# Side-chain mutations in a minibinder against a Xaa-Pro dipeptidyl-peptidase-like domain

The surface covered by the binder was largely hydrophobic, made up of an exposed β-strand edge and the helices on either side of it. It belonged to a Xaa-Pro dipeptidyl-peptidase-like domain-containing protein from Ecdysozoa, of which the sequence studied may be a single domain. All structures and outcomes described here were predicted by computation, and none was measured in an assay.

Target sequence: MTKVCCKKRVNVVEVSLNNVTKKIEGESYPSKNANAPVVLILHHHPRYGGNMDNKMIHGIYTSFIDKNFSALKINFRGVGKSTGIFDKGLGELTDATVAIDWLQEHNPSNVPIWVAGFSFGAWVAMQLMMRGPEIRL

Starting design, an 88-residue minibinder: MSRRRPRLHLILFDGGRRLRVAQRRNPDGSIPEVDEETVRRLAEVLRDLFLNPDAYDMSEEEREAYRRFAESMSTEEMARFVREQLAQ

Folding the sequences together gives this model.
């Protein structure tokens, strides 16, 4: 049984500098249970149809929601309404990091974050675990 | 005030062929404690996903492989697989 009324389009980052807007879009579904486990879903390479509304990505997202996870899926830079261009992993690692920051701001502070990544998205997820917060502005 | 590094648990879908689950160790090197209800819910997600692969854009060979994998495991067996992966 799936609840549809709580799905929300969000920007996990939106920054304007010198009339240039940088944003990364996503869709969030908060669980009714505030302490629910949290998952971030990272799509595969755009060349192969990767985006947050892709059948496989949407299916994964829906499956987590149906099992009472709070879920966030995002479009990496240059996909959908997310600004920028594909950056071969480096920029996309930043996008994922910002999405994790967003989840930490919108969920209880001690909730572990699960990251489900598909192919290219799996590679980004591995980089999150292996690297530190080395990306700075 | 520095933001704490999040405790990450990874679920890695390698081109539709292999499932891997991993997590970052605690700073002292120990294996983080994992909420068992969460692991069971994850196991249910994975089984449901693999038992109903028709909605996914993959080859028939890949669909059959995932279906066979999911059919070979109960939810409890999948949960044990997840726990074993996280303990590595």

In the starting model, the binder's first strand (L8 to F13), together with the preceding R7, paired through backbone hydrogen bonds with target residues I113 to S119. On one face of this strand, binder L8, L10 and L12 met a patch that included target I100, A122, M126, L128 and M129. On the other, binder H9, I11 and F13 lay over target W114, A116 and F118. The binder's first helix ran alongside target I60, S63, F64 and K67.

A script chose the mutations. Each trial was made on, and compared with, the working design, meaning the most favored sequence up to that point.

## Trial 1: A55K

A55K, in the binder's first helix, gave a better predicted binder. Both the alanine and the lysine only grazed the target's own K55, so direct contact did not explain the gain. Elsewhere, binder F13 and V45 reached target I60 and binder Y56 reached target G59, while binder D48 lost its salt bridge to target K67 and binder I11 and L49 lost hydrophobic contacts. The lysine may have acted indirectly, by altering how the helix settled. A55K was carried into the working design.

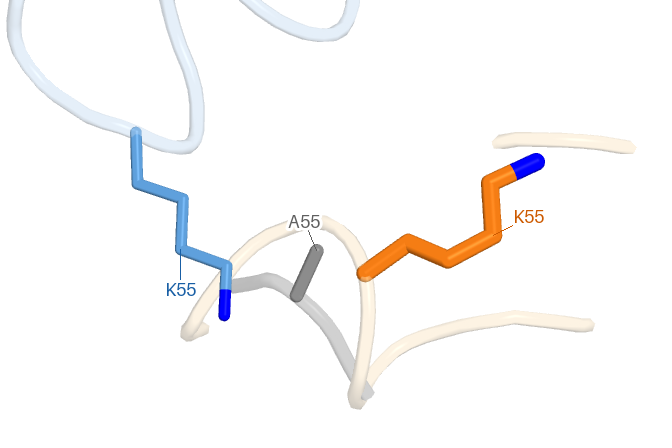
A55K beside target K55, with the old side chain in gray, the new one in orange and the target in blue. Each close-up shows one of several predicted models, with close polar atoms joined by dashes; the text follows the consensus of the predictions, so the two can differ.

## Trial 2: H9Y

The calculation was essentially indifferent to H9Y, in the first strand. Tyrosine lay against target P112 and W114 as histidine had, and the backbone hydrogen bonds to target I113 and V115 persisted. Either flat ring apparently covered this spot adequately. The working design kept H9.

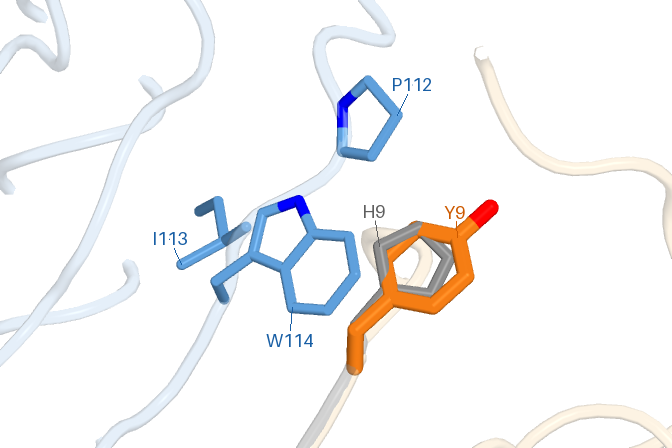
H9Y with target P112, I113 and W114.

## Trial 3: L8F

L8F, at the start of the first strand, was strongly disfavored by the calculation. Leucine had fitted among target I100, I113 and L128, whereas phenylalanine retained only L128. The neighboring binder R7 also lost its contact with target P112 and its backbone pairing with target I113. The rigid ring was probably a poor fit for this recess and pried the end of the strand away. The mutation was discarded.

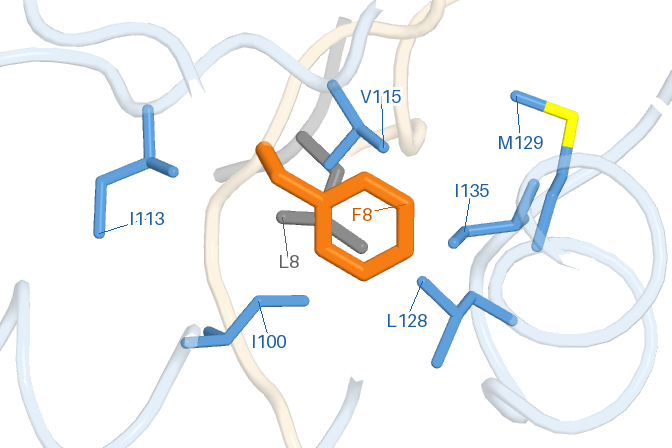
L8F among target I100, I113, V115, L128 and M129.

## Trial 4: R24W

A much poorer predicted binder resulted from R24W, in the loop after the second strand. Arginine had rested on target M129 and donated a hydrogen bond to the backbone of target L128. Tryptophan touched target L128, M129 and G132 and bonded to the M129 backbone instead, but binder R7 and H9 both came away from target P112. Broader local contact was therefore no benefit, perhaps because a flexible, positive side chain better suited the exposed carbonyls at the end of this target helix. R24 was retained.

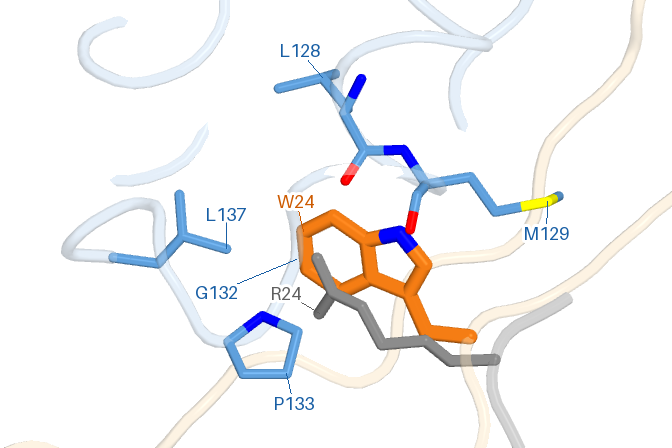
R24W near target L128, M129, G132 and P133.

## Trial 5: E44F

E44F, in the first helix, also produced a far poorer predicted binder. Glutamate had both lain against target K67 and formed a salt bridge with it, and phenylalanine preserved only the nonpolar contact. Since binder D48 no longer paired with K67 in the working design, the mutation probably left that lysine without a compensating charge. It was not carried forward.

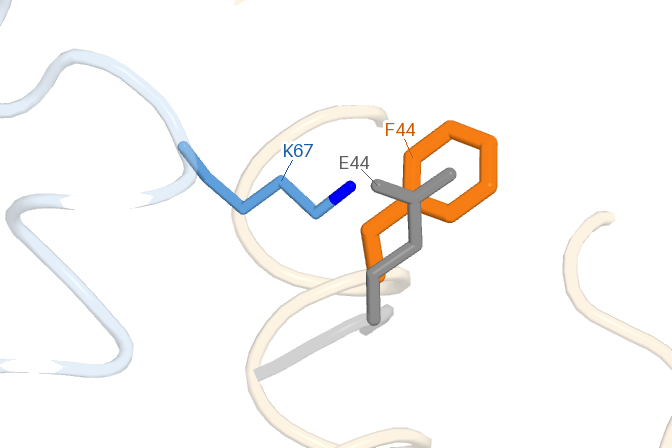
E44F next to target K67.

## Trial 6: R7L

The calculation strongly disfavored R7L, in the loop leading into the first strand. Arginine had hydrogen-bonded to the backbone of target N110, lain along target P112 and paired its own backbone with target I113. Leucine made only glancing contact with I113. Binder L8 also lost target I100 and I113, and binder H9 lost target P112, suggesting that the long arginine had helped to fasten this whole end of the strand. R7 stayed in place.

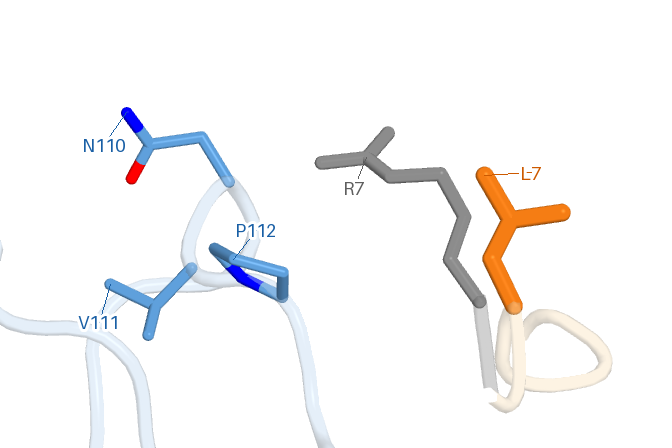
R7L alongside target N110, V111 and P112.

## Trial 7: A22S

With A22S, in the second strand, the design became a much poorer predicted binder. The alanine methyl group had sat against target M129, which serine scarcely reached. A hydroxyl is costly to bury without a hydrogen-bonding partner, and this may explain why so small a change mattered beside a methionine. The working design kept alanine.

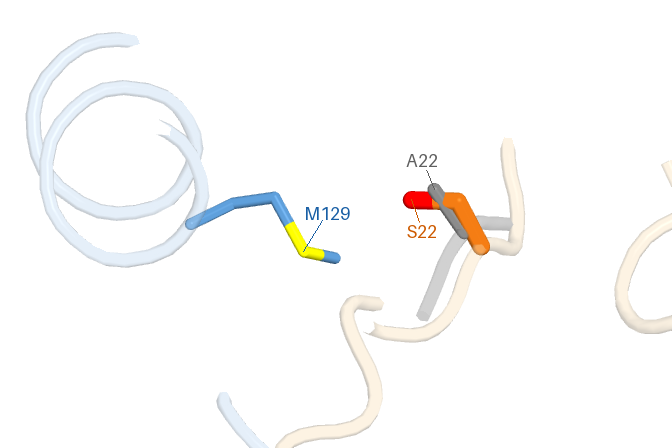
A22S opposite target M129.

## Trial 8: P6T

P6T, in the N-terminal loop, was heavily disfavored. Proline had contacted target I100 and Q104. Threonine gave up I100, although it added a hydrogen bond to Q104 and a contact with target I113. Binder R7 and H9 again left target P112. Proline restricts the backbone, and that restraint may have been worth more at the entry to the strand than a new hydrogen bond. The mutation was dropped.

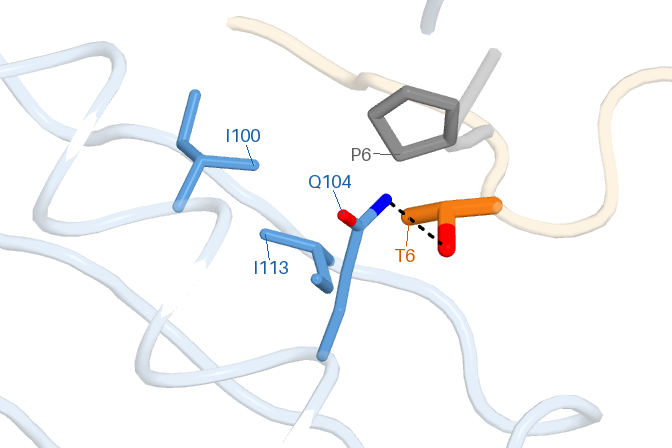
P6T with target I100, Q104 and I113.

## Trial 9: F13S

F13S, at the far end of the first strand, yielded a far poorer predicted binder. Phenylalanine had spanned target I60 and F118 while its backbone paired with target G117 and S119. Serine kept F118 and S119 but lost I60 and G117. The binder moved on the target, and contacts as distant as that of binder R7 with target P112 disappeared. A large hydrophobic group seemed to help hold the binder in position, and F13 was retained.

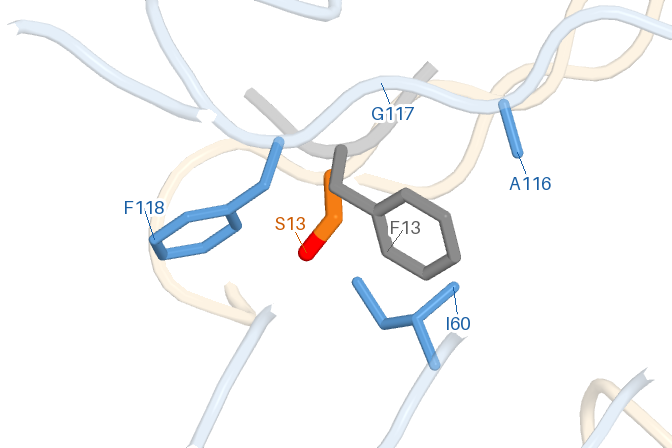
F13S near target I60, A116, G117 and F118.

## Trial 10: F13H

Restoring a ring at this position with F13H was also strongly disfavored relative to the working design. Histidine had no persistent contact with the target, and the binder again sat differently, with its P6 and L8 separated from target I100. The smaller, more polar imidazole was presumably a poor substitute for a phenyl ring in hydrophobic surroundings. The mutation was not kept.

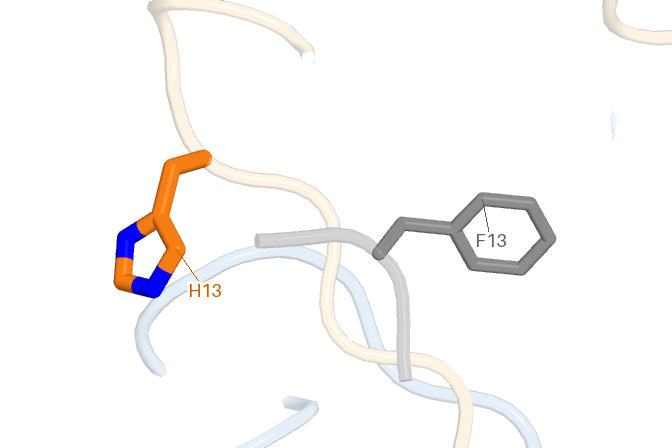
F13H, with the old binder overlaid on the new pose and no target residue near enough to be drawn.

## Trial 11: I11V

I11V, in the middle of the first strand, made a much poorer predicted binder. Valine preserved the contacts with target W114 and A116 and the backbone bonds to target V115 and G117, so the local contacts did not account for the penalty. Further away, binder V34 lost target W114, and binder R7 and H9 lost target P112. Removing one methylene may have loosened the packing around W114. I11 was retained.

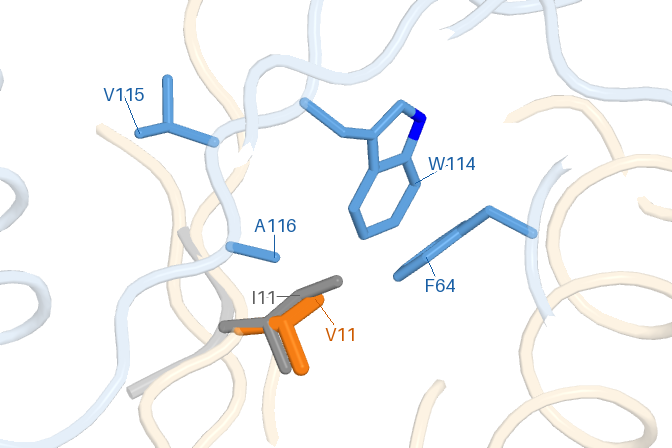
I11V with target F64, W114, V115 and A116.

## Trial 12: F13Y

The calculation strongly disfavored F13Y as well. Tyrosine maintained the backbone pairing with target G117 and S119 and the contact with target F118, but lost target I60, and binder R7, L8 and H9 each lost a contact. Serine, histidine and tyrosine differ widely in size but all carry a polar group, which suggested that this site favored a wholly nonpolar side chain. The working design was unchanged.

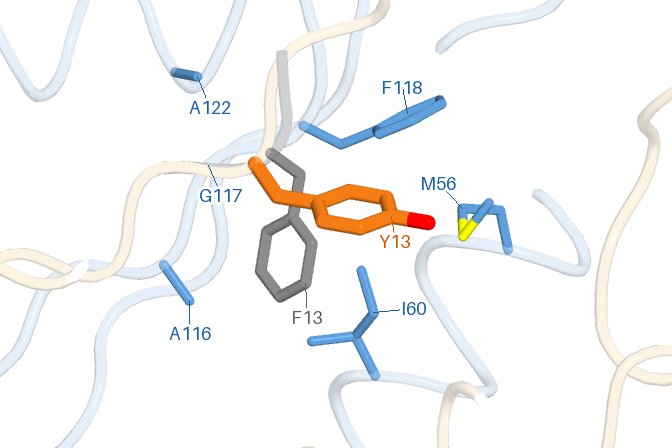
F13Y among target M56, I60, F118 and A122.

## Trial 13: P53V

P53V, late in the first helix, was favored by the calculation. Neither proline nor valine made lasting contact with the target. Elsewhere, binder I11 regained target F64, binder L49 regained target I60, and binder D48 hydrogen-bonded to target S63, while binder D54 and D57 released target K55. The same gains had appeared in disfavored trials, so they could not alone explain the result. Replacing proline restores a backbone NH and may have let the helix end relax. P53V joined A55K in the working design.

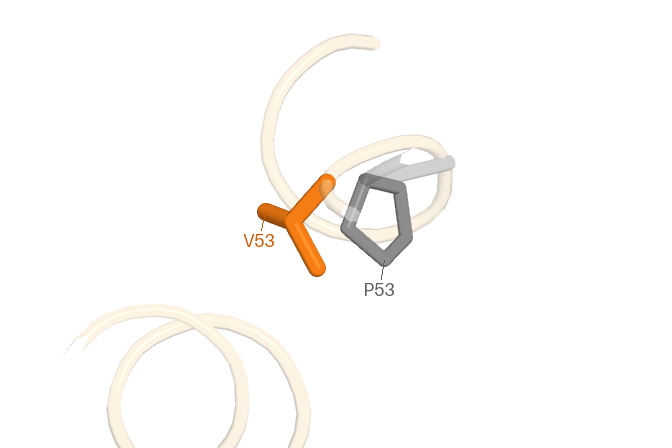
P53V, with no target residue near enough to be drawn.

## Trial 14: H9Y

Repeated in the presence of P53V, H9Y again gave neither a better nor a poorer predicted binder. Contacts with target P112 and W114 and the backbone pairing with target I113 and V115 were all conserved. The two rings thus appeared interchangeable in both backgrounds, and H9 remained.

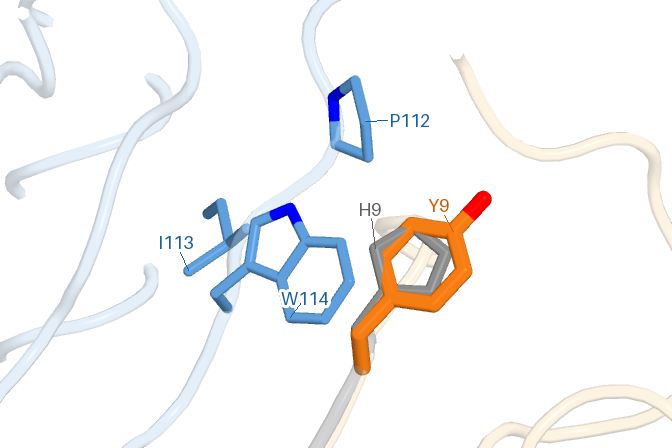
H9Y with target P112, I113 and W114.

## Trial 15: R7S

R7S gave a poorer predicted binder. Like leucine before it, serine lost the arginine's interactions with target N110 and P112 and merely brushed target I113. Binder P6, L8 and H9 lost contacts with target I100, I113 and P112, respectively. Because a hydrophobic and a polar replacement both loosened this segment, the reach of arginine, and possibly its charge, seemed to matter. The mutation was discarded.

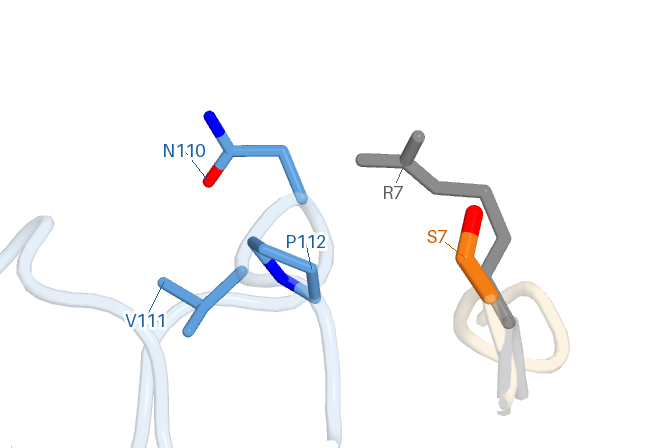
R7S alongside target N110, V111 and P112.

## Trial 16: L49V

L49V, in the first helix, left the predicted binding about the same. Valine still reached target I60. Binder F13 lost its contact with I60, and binder R7 and R24 lost their hydrogen bonds to the backbones of target N110 and L128. These interactions were therefore unlikely to be the whole reason those positions had been so sensitive. The working design kept L49.

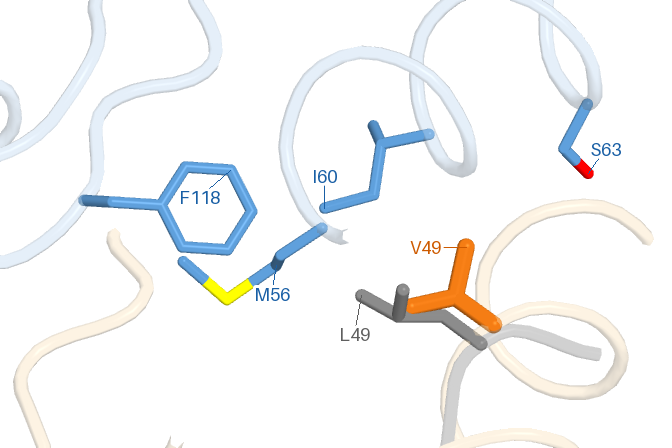
L49V near target M56, I60, S63 and F118.

## Trial 17: R41H

The calculation showed no real preference for or against R41H, in the first helix. Histidine lay against target K67 as arginine had and added a hydrogen bond to its backbone. The new bond may have gained little because it competed with water at the edge of the interface. R41 was retained.

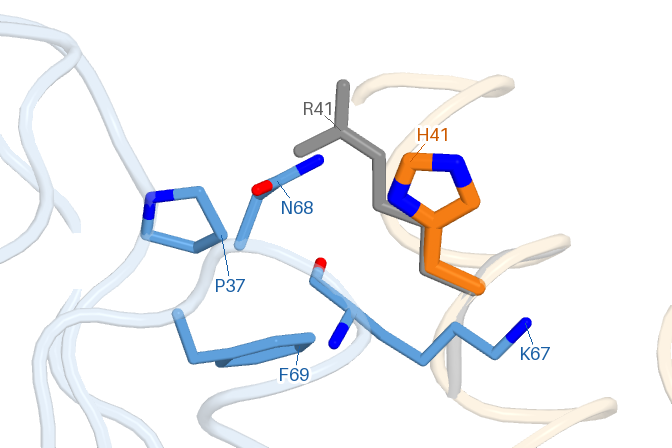
R41H with target P37, K67, N68 and F69.

## The final design

The best design overall carried P53V+A55K. It was a far better predicted binder than the starting sequence, and its interface was modelled with confidence. Both mutations lay late in the first helix and made little or no direct contact with the target.

Final sequence: MSRRRPRLHLILFDGGRRLRVAQRRNPDGSIPEVDEETVRRLAEVLRDLFLNVDKYDMSEEEREAYRRFAESMSTEEMARFVREQLAQ

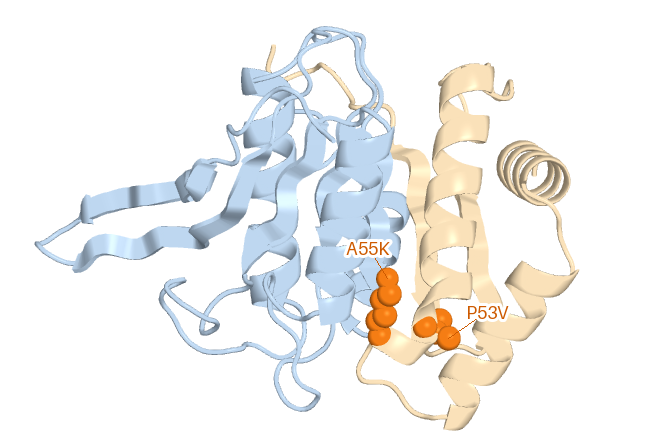
The final complex, with the target in pale blue, the binder in pale orange and the side chains that differ from the start as orange spheres.

## What the target asks of a binder

The predictions favored a binder strand paired along target I113 to S119 and secured at both ends. At its entry, they favored proline at binder position 6, arginine at 7 and leucine at 8, against target I100, P112, I113 and L128. Further along, they favored isoleucine at 11, between target F64 and W114, and phenylalanine at 13, by target I60 and F118. Binder L10 and L12 supplied hydrophobic contact with target M126 and its neighbors, but were never varied.

Around the strand, the calculation preferred a small nonpolar residue at binder position 22 and arginine at 24, both against target M129, and glutamate at 44 opposite target K67. Positions 9, 41 and 49 tolerated tyrosine, histidine and valine, respectively, while valine at 53 and lysine at 55 were favored, probably for indirect reasons.

The predictions argued against polar groups at binder positions 13 and 22, bulky rings at 8 and 24, shorter side chains at 7 and 11, and removal of the proline at 6 or the charge at 44. Many of these changes also loosened the strand near target P112, and keeping that end seated appeared to count for more than adding a contact or hydrogen bond elsewhere.